# Tuning a nanobody against a Photorhabdus DUF4431 protein

The target is a DUF4431 domain-containing protein from Photorhabdus: MYRRIAAGKTTEHCHEEGQKVTLDGTLLRITYSGPPNYENVENGDIPETYWVLQPDKTIGCAKGAPEWGERNFMQLVVQSKFYNEYRSLVGHRVSVTGTIMYARSGHHHTPIMLETQRIEAVK

The starting nanobody, numbered sequentially along its chain, is: QVQLVETGGGLVQAGGSLRLSCAASGNISSIEDMGWFRQAPGKQRELVAAIIDRRTPLYADSVKGRFTISRDNTKGSVYLQMNSLKPEDTAVYYCAAVDEGSFLSEDSYWGRGTQVTVSS

Modelled complex:
Amino acid sequence: MYRRIAAGKTTEHCHEEGQKVTLDGTLLRITYSGPPNYENVENGDIPETYWVLQPDKTIGCAKGAPEWGERNFMQLVVQSKFYNEYRSLVGHRVSVTGTIMYARSGHHHTPIMLETQRIEAVK
Amino acid sequence: QVQLVETGGGLVQAGGSLRLSCAASGNISSIEDMGWFRQAPGKQRELVAAIIDRRTPLYADSVKGRFTISRDNTKGSVYLQMNSLKPEDTAVYYCAAVDEGSFLSEDSYWGRGTQVTVSS
């Protein structure tokens, strides 16, 4: 990391929006509650299902990202034409190459996301 | 492209039953989630039931115990067995499908709907 931060609560591994990264973890398909309330599908909220990365390394900091959402996962933005190519990797360990993207709406269920360029199996 | 066609709607007396069917055609191999939504006059469209991850059912509280959703993943068909129907179940019922994301997104697929009318 170019910038060194000496403050006591700052983590050593920060992800900035627009940063290209390759991260290892588990590829999951998770159903979240969507509009209108983003609370509970049984009360009428629409289910939303996204691929997420559960990274091997804890996400340390992302000072521009919102404080809401599922902090232990990174929601993936995957072009629709690639879902069939990657579908067999769901539930397995993967390496994801992509660009860091911060959540901006209720449809973004993790504060830090990846605009996905490639997903590969990891032994 | 995926096309969805609903059948099985109609007029039924309160307490009766109907079975809705949704046939999917086209590039259906990527469809992971399918479901039924309904819209009554003057109301917003609402979830009735969905099958998530090809197998996990979800139900709105208003229909639990009365409606059963099922899916034939080979045919890409989804069904809604509706028992103990009430006048408040009167609505146009829509079949919907997604491979990823929200049922309300631009990438979701919807049928044209089938009318269900429950007379008291």

All structures and binding outcomes here are computed predictions, not measurements.

## The loops facing target R29 and R87

What do the binder substitutions T56R, V98I and E100D do?

Result: Computed binding goes down. Binder T56 and V98 have no stable contacts, but E100 forms a salt bridge to target R29, hydrogen-bonds to W51 and rests against W51 and Y83. The shorter aspartate may not reach these partners, though the mutant cannot be placed reliably.

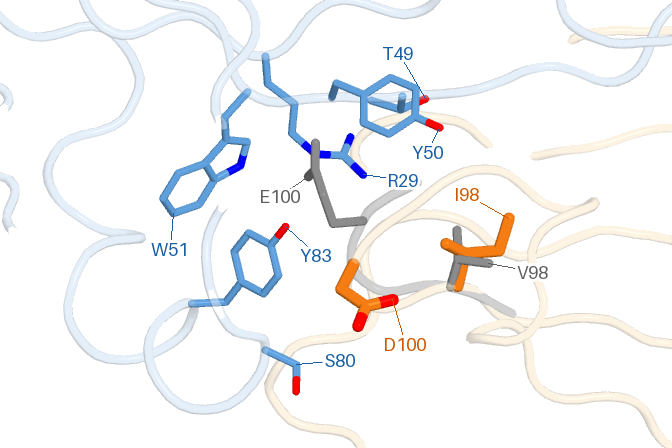
E100D and V98I on the earlier pose near target R29, W51 and Y83, with old side chains gray, new ones orange and target residues blue. Here and below, any dashes link polar atoms that lie close in one sampled model; only those that persist from model to model count as bonds in the text.

How does a mutant with S30K, L58E and D99G fare?

Result: It scores below the starting design. The original residues make only glancing contacts, including S30 and D99 with target R87. Adding a positive charge and removing a negative one near that arginine may be unfavorable, but the new binding mode is uncertain.

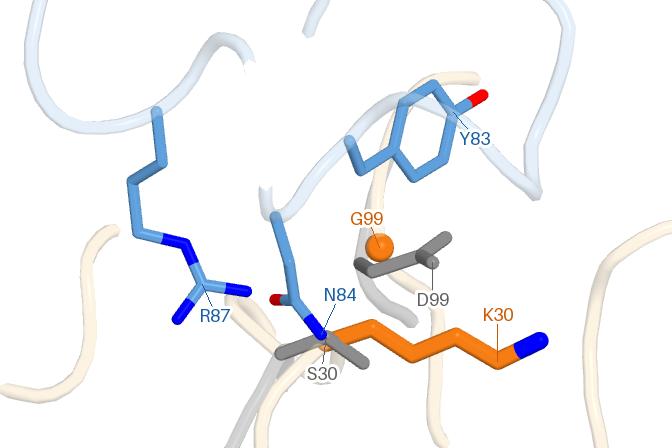
D99G and S30K beside target Y83, N84 and R87.

What about S30N, E100G and L104G?

Result: Computed binding goes up sharply, and this mutant becomes the incumbent, the design on which later mutants build. Where S30 only grazed the target, N30 hydrogen-bonds to N84 and lies against R87, adding a backbone hydrogen bond there. G100 gives up the salt bridge but makes a backbone hydrogen bond to target W51, while G104 loses leucine's contacts with target P35 and I46. Binder G101 shifts its hydrogen bond from target T49 to R29, and binder S102 takes up T49. The glycines may let CDR3 settle differently, though no substitution can be credited alone.

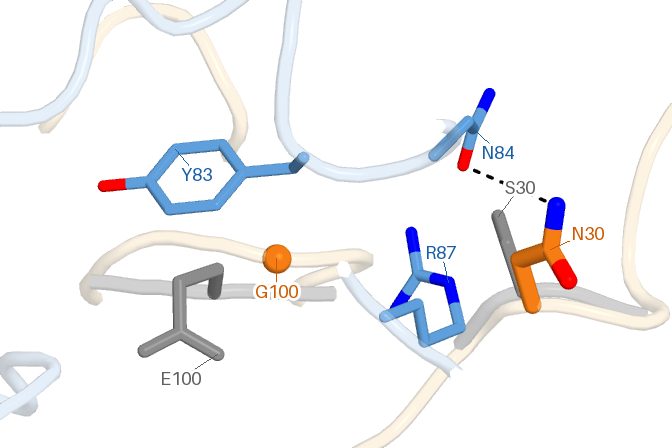
E100G and S30N near target Y83, N84 and R87, with the old binder laid onto the new pose.

## CDR2 and its neighboring loops

What follows from I52Q, D53Q and D107T?

Result: The mutant comes out far behind in the prediction, with no dependable placement. In the incumbent, I52 skims target T31, D53 pairs with target R29, and D107 sits against target S80 and Y83. Neutral glutamine cannot keep the salt bridge, which is one plausible cost.

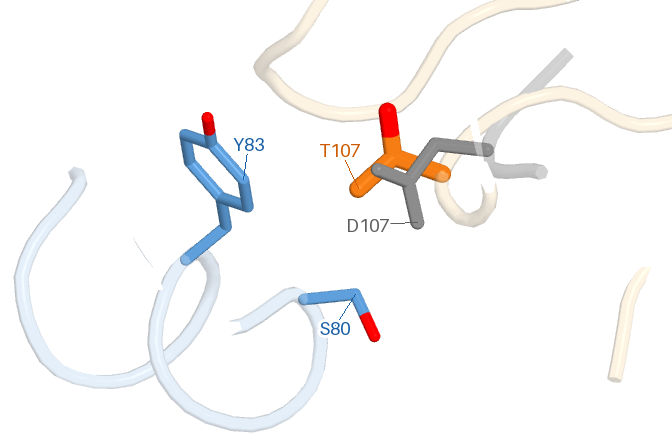
D107T beside target S80 and Y83.

Do Y59K and D99V change the picture?

Result: The pair is predicted to be neutral and is not kept. Position 59 still brushes target E42, and valine preserves the backbone hydrogen bond to target R87. Elsewhere, new contacts from binder E32 and L58 may offset lost backbone hydrogen bonds.

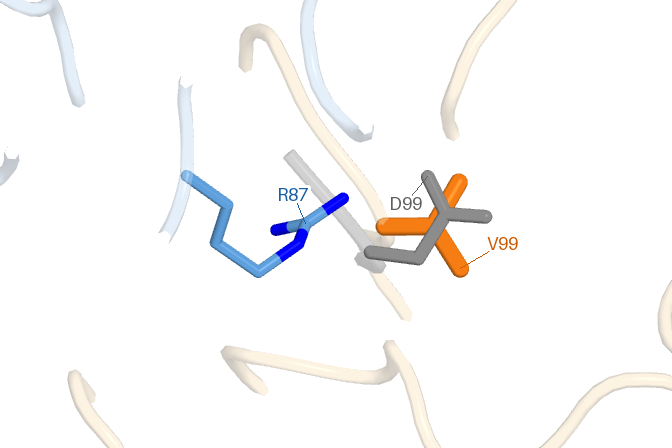
D99V beside target R87.

What happens with two serines, D53S and G100S?

Result: They are predicted to be strongly deleterious. D53S removes a charge partner of target R29, and G100S adds a side chain where the backbone bonds to target W51. Either could matter, and the mutant's structure is too uncertain to separate them.

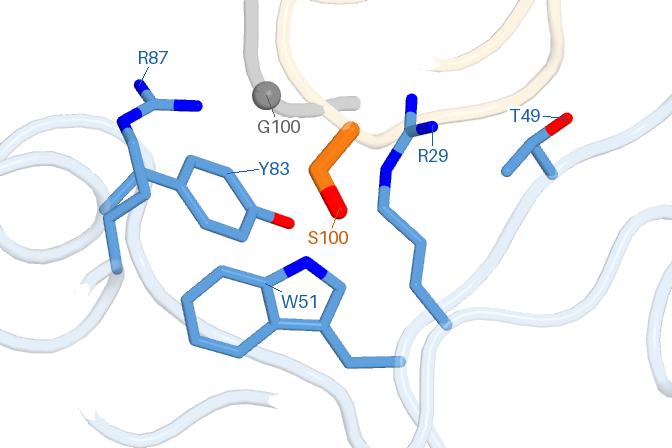
G100S among target R29, T49, W51, Y83 and R87.

How do R54Y and Y59K perform together?

Result: The mutant scores above the incumbent and replaces it. Neither residue at 54 holds a lasting target contact, and 59 stays marginal to target E42. Binder L58 gains contact with target P47, while binder N30 and G100 lose their hydrogen bonds to target N84 and W51. These contacts do not readily explain the gain.

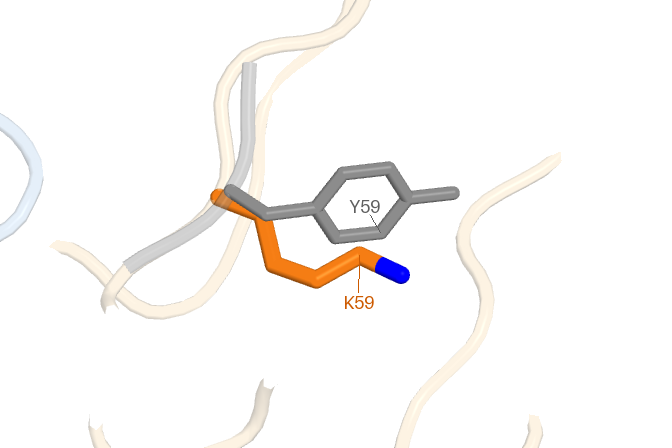
Y59K, with no target residue close enough to draw.

Where do R55S and D99V lead?

Result: Computed binding goes down. Position 55 has no stable contact either way, but D99 now forms a salt bridge with target R87, and valine only grazes R87 and Y83. Losing that pairing may outweigh the restored hydrogen bond from binder N30 to target N84.

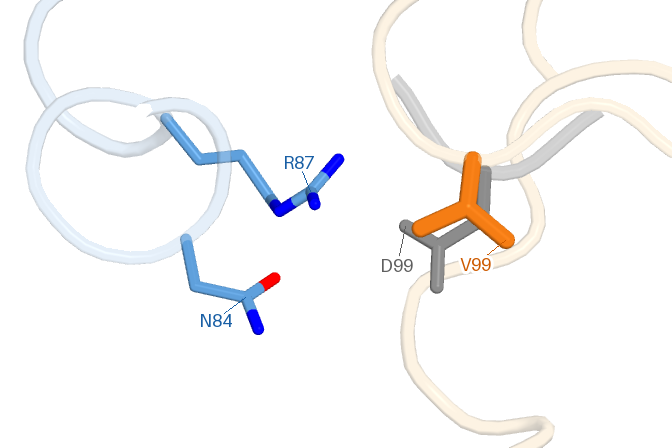
D99V near target N84 and R87.

What is the effect of E32D and T56E?

Result: The prediction is about level, so the incumbent stays. Like glutamate, D32 lies against target R29 and forms a salt bridge to R87, suggesting that either acid can serve. Position 56 still has no regular partner.

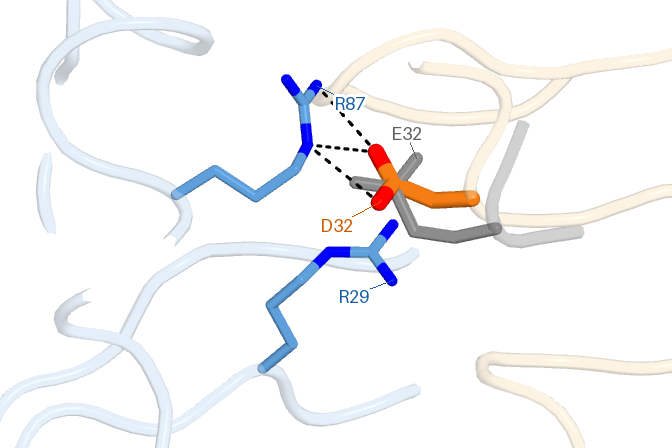
E32D with target R29 and R87.

## CDR3 and the surrounding contacts

What if N30S and G100E restore two starting residues?

Result: The mutant scores far below the incumbent and cannot be positioned with confidence. N30 had nestled against target R87, while G100 lay near target R29, W51, Y83 and R87. Glutamate fit the starting design, so any trouble it causes may depend on the altered loop.

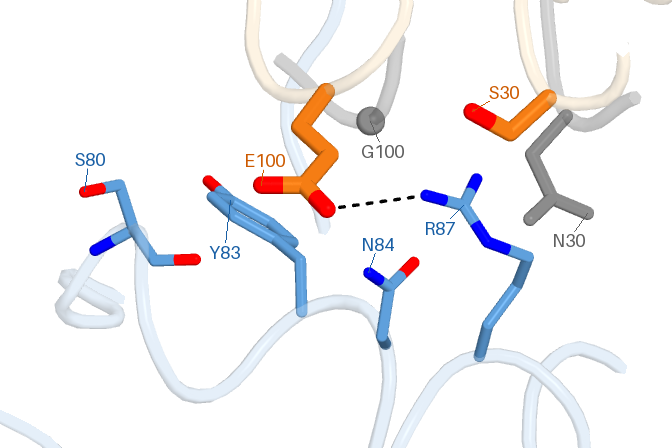
G100E and N30S near target S80, Y83, N84 and R87.

How does the interface respond to D53E and F103H?

Result: Computed binding drops steeply, leaving no trustworthy pose. D53 had paired with target R29, and F103 had covered target P47. A longer acid may misalign the salt bridge, or the more polar histidine may suit proline's nonpolar ring less well.

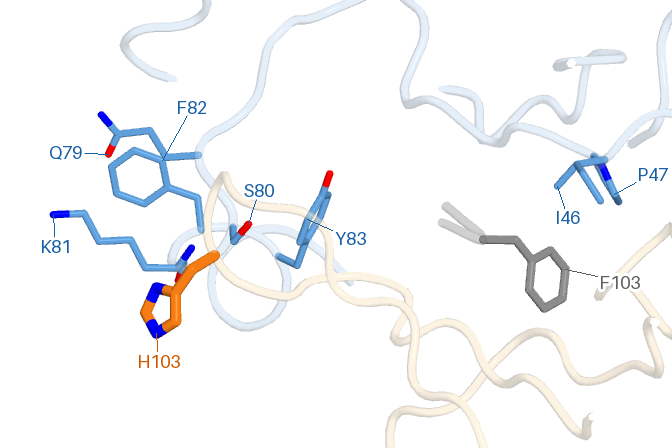
F103H on the earlier pose, with target residues including I46, P47 and Y83.

What comes of two aromatics, L58Y and G101W?

Result: They are predicted to be highly deleterious. L58 fits against target V41 and P47, and G101 makes a backbone hydrogen bond to target R29. Large rings could crowd either site, although no reliable structure shows this.

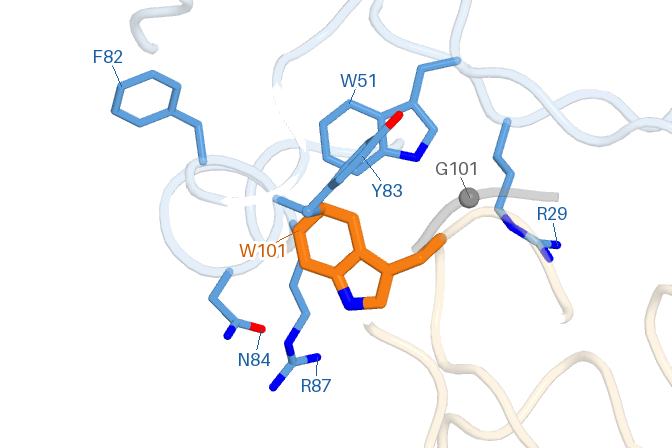
G101W among target residues including R29, W51, Y83 and R87.

And D33S with G100A?

Result: This mutant falls far behind in the prediction, its placement unresolved. Serine cannot reproduce the salt bridge from D33 to target R29. Alanine may also restrict the loop where glycine lightly meets target W51 and Y83.

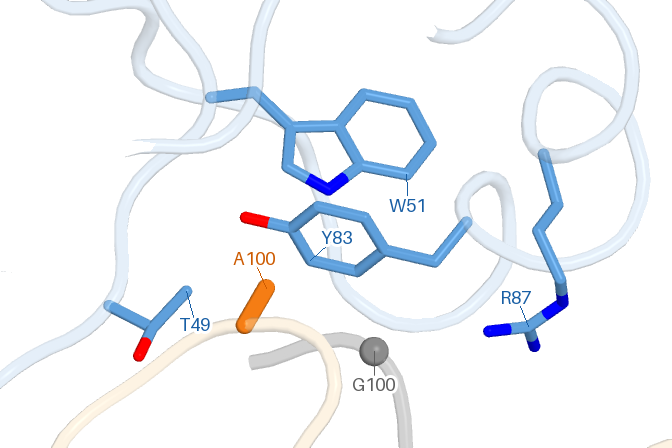
G100A near target T49, W51, Y83 and R87.

What do N30Q and I52Y bring?

Result: Computed binding goes down a long way. N30 had engaged target R87, and I52 had leaned on target T31. Both replacements are larger and may fit poorly, but the resulting pose is too uncertain to tell.

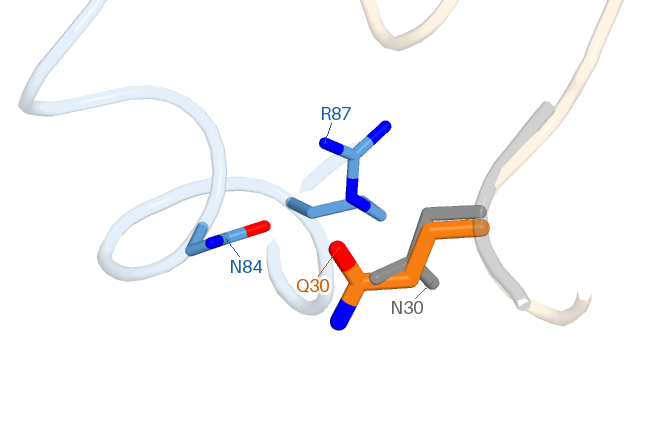
N30Q beside target N84 and R87.

How does D99V fare alongside V98G?

Result: The mutant comes out ahead in the prediction and becomes the incumbent. Position 98 still just skims target R29, and V99 forfeits the salt bridge to target R87. Hydrogen bonds appear from binder N30 to target N84 and from binder D33 to target T49, and framework R45 meets target I46, while binder G101 and S102 shed some contacts. Since D99V also appears in neutral and deleterious mutants, context seems important, perhaps through the flexibility of G98.

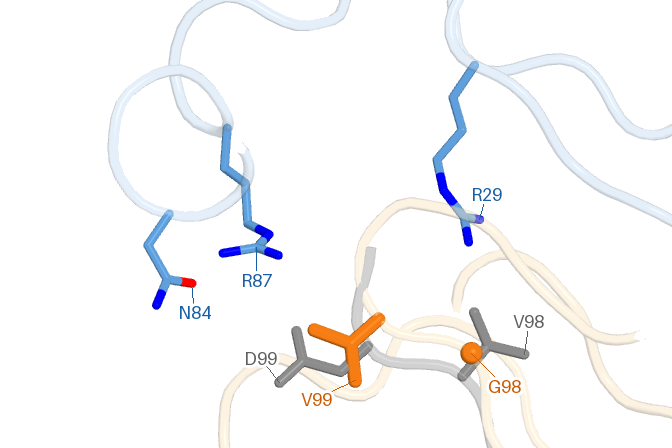
D99V and V98G near target R29, N84 and R87.

What changes with I52V and G101F?

Result: The pair is predicted to be deleterious. The smaller valine retains only faint contact with target T31. F101 reaches target Y50, where glycine had only light contacts nearby, but binder S105 loses Y50. Target Y83 also trades binder D107 for E32. The ring may displace useful contacts as it makes its own.

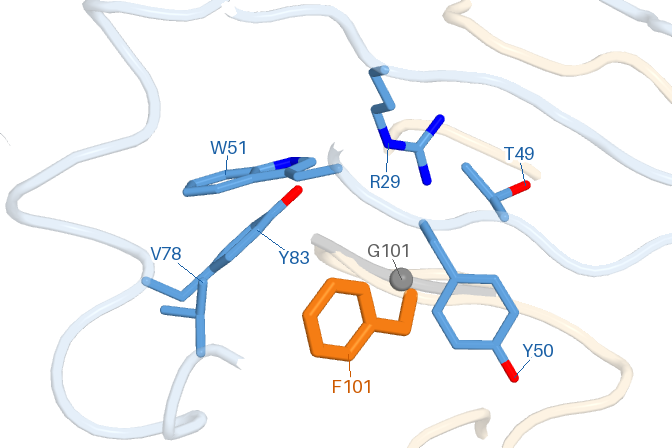
G101F among target residues including T49, Y50, W51 and Y83.

What do L58D, G100E and S102R do together?

Result: The mutant scores far below the incumbent, with no credible pose. L58D puts a charge by nonpolar target V41 and P47. G100E alters a residue whose backbone bonds to target R29, and S102R removes a hydroxyl that bonds to target T49. Any of these could contribute.

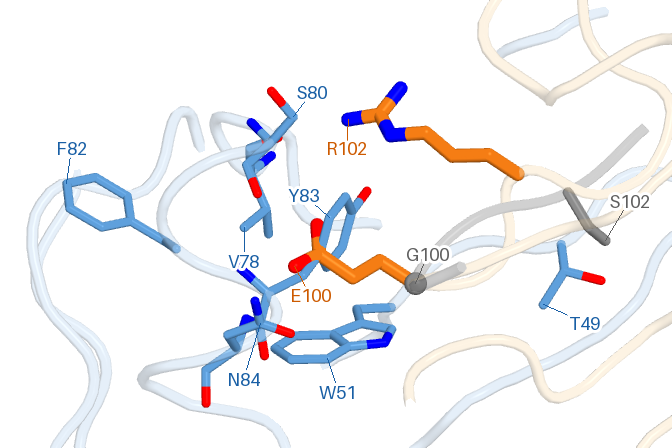
G100E and S102R on the earlier pose, near target residues including T49, W51 and Y83.

## The whole interface

The best design carries S30N, R54Y, Y59K, V98G, D99V, E100G and L104G. It has a confidently modelled interface and far better predicted binding than the start: QVQLVETGGGLVQAGGSLRLSCAASGNISNIEDMGWFRQAPGKQRELVAAIIDYRTPLKADSVKGRFTISRDNTKGSVYLQMNSLKPEDTAVYYCAAGVGGSFGSEDSYWGRGTQVTVSS

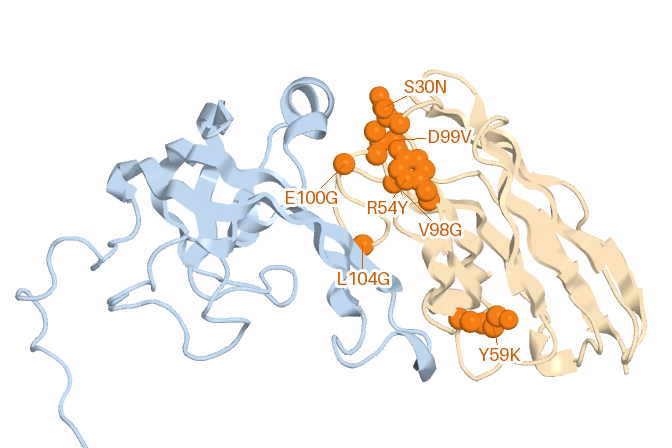
The final complex, with the target pale blue, the binder pale orange and side chains that differ from the start as orange spheres.

The predictions favor acidic side chains around the target's arginines: binder D33 and D53 for target R29, and either acid at 32 for target R87. They also favor asparagine at 30, where it reaches target N84 and R87.

Nonpolar contacts complete the side-chain pattern. Binder F37, L47, L58 and F103 cover the target's V41, I46 and P47 patch, and binder I52 meets target T31. Framework L47 and D61 add backbone hydrogen bonds to target G44 and E42.

In CDR3, the predictions favor small residues that bring the backbone into play, with G100, S102 and G104 bonding to target R29, T49 and P47 respectively. Further along, binder D107 hydrogen-bonds to target Y83.

Because the substitutions come in groups, these preferences remain inferences. The changes to avoid appear to be replacing D33 or D53, adding side chains at 100 or bulk at 101, and putting charge or a large ring at 58.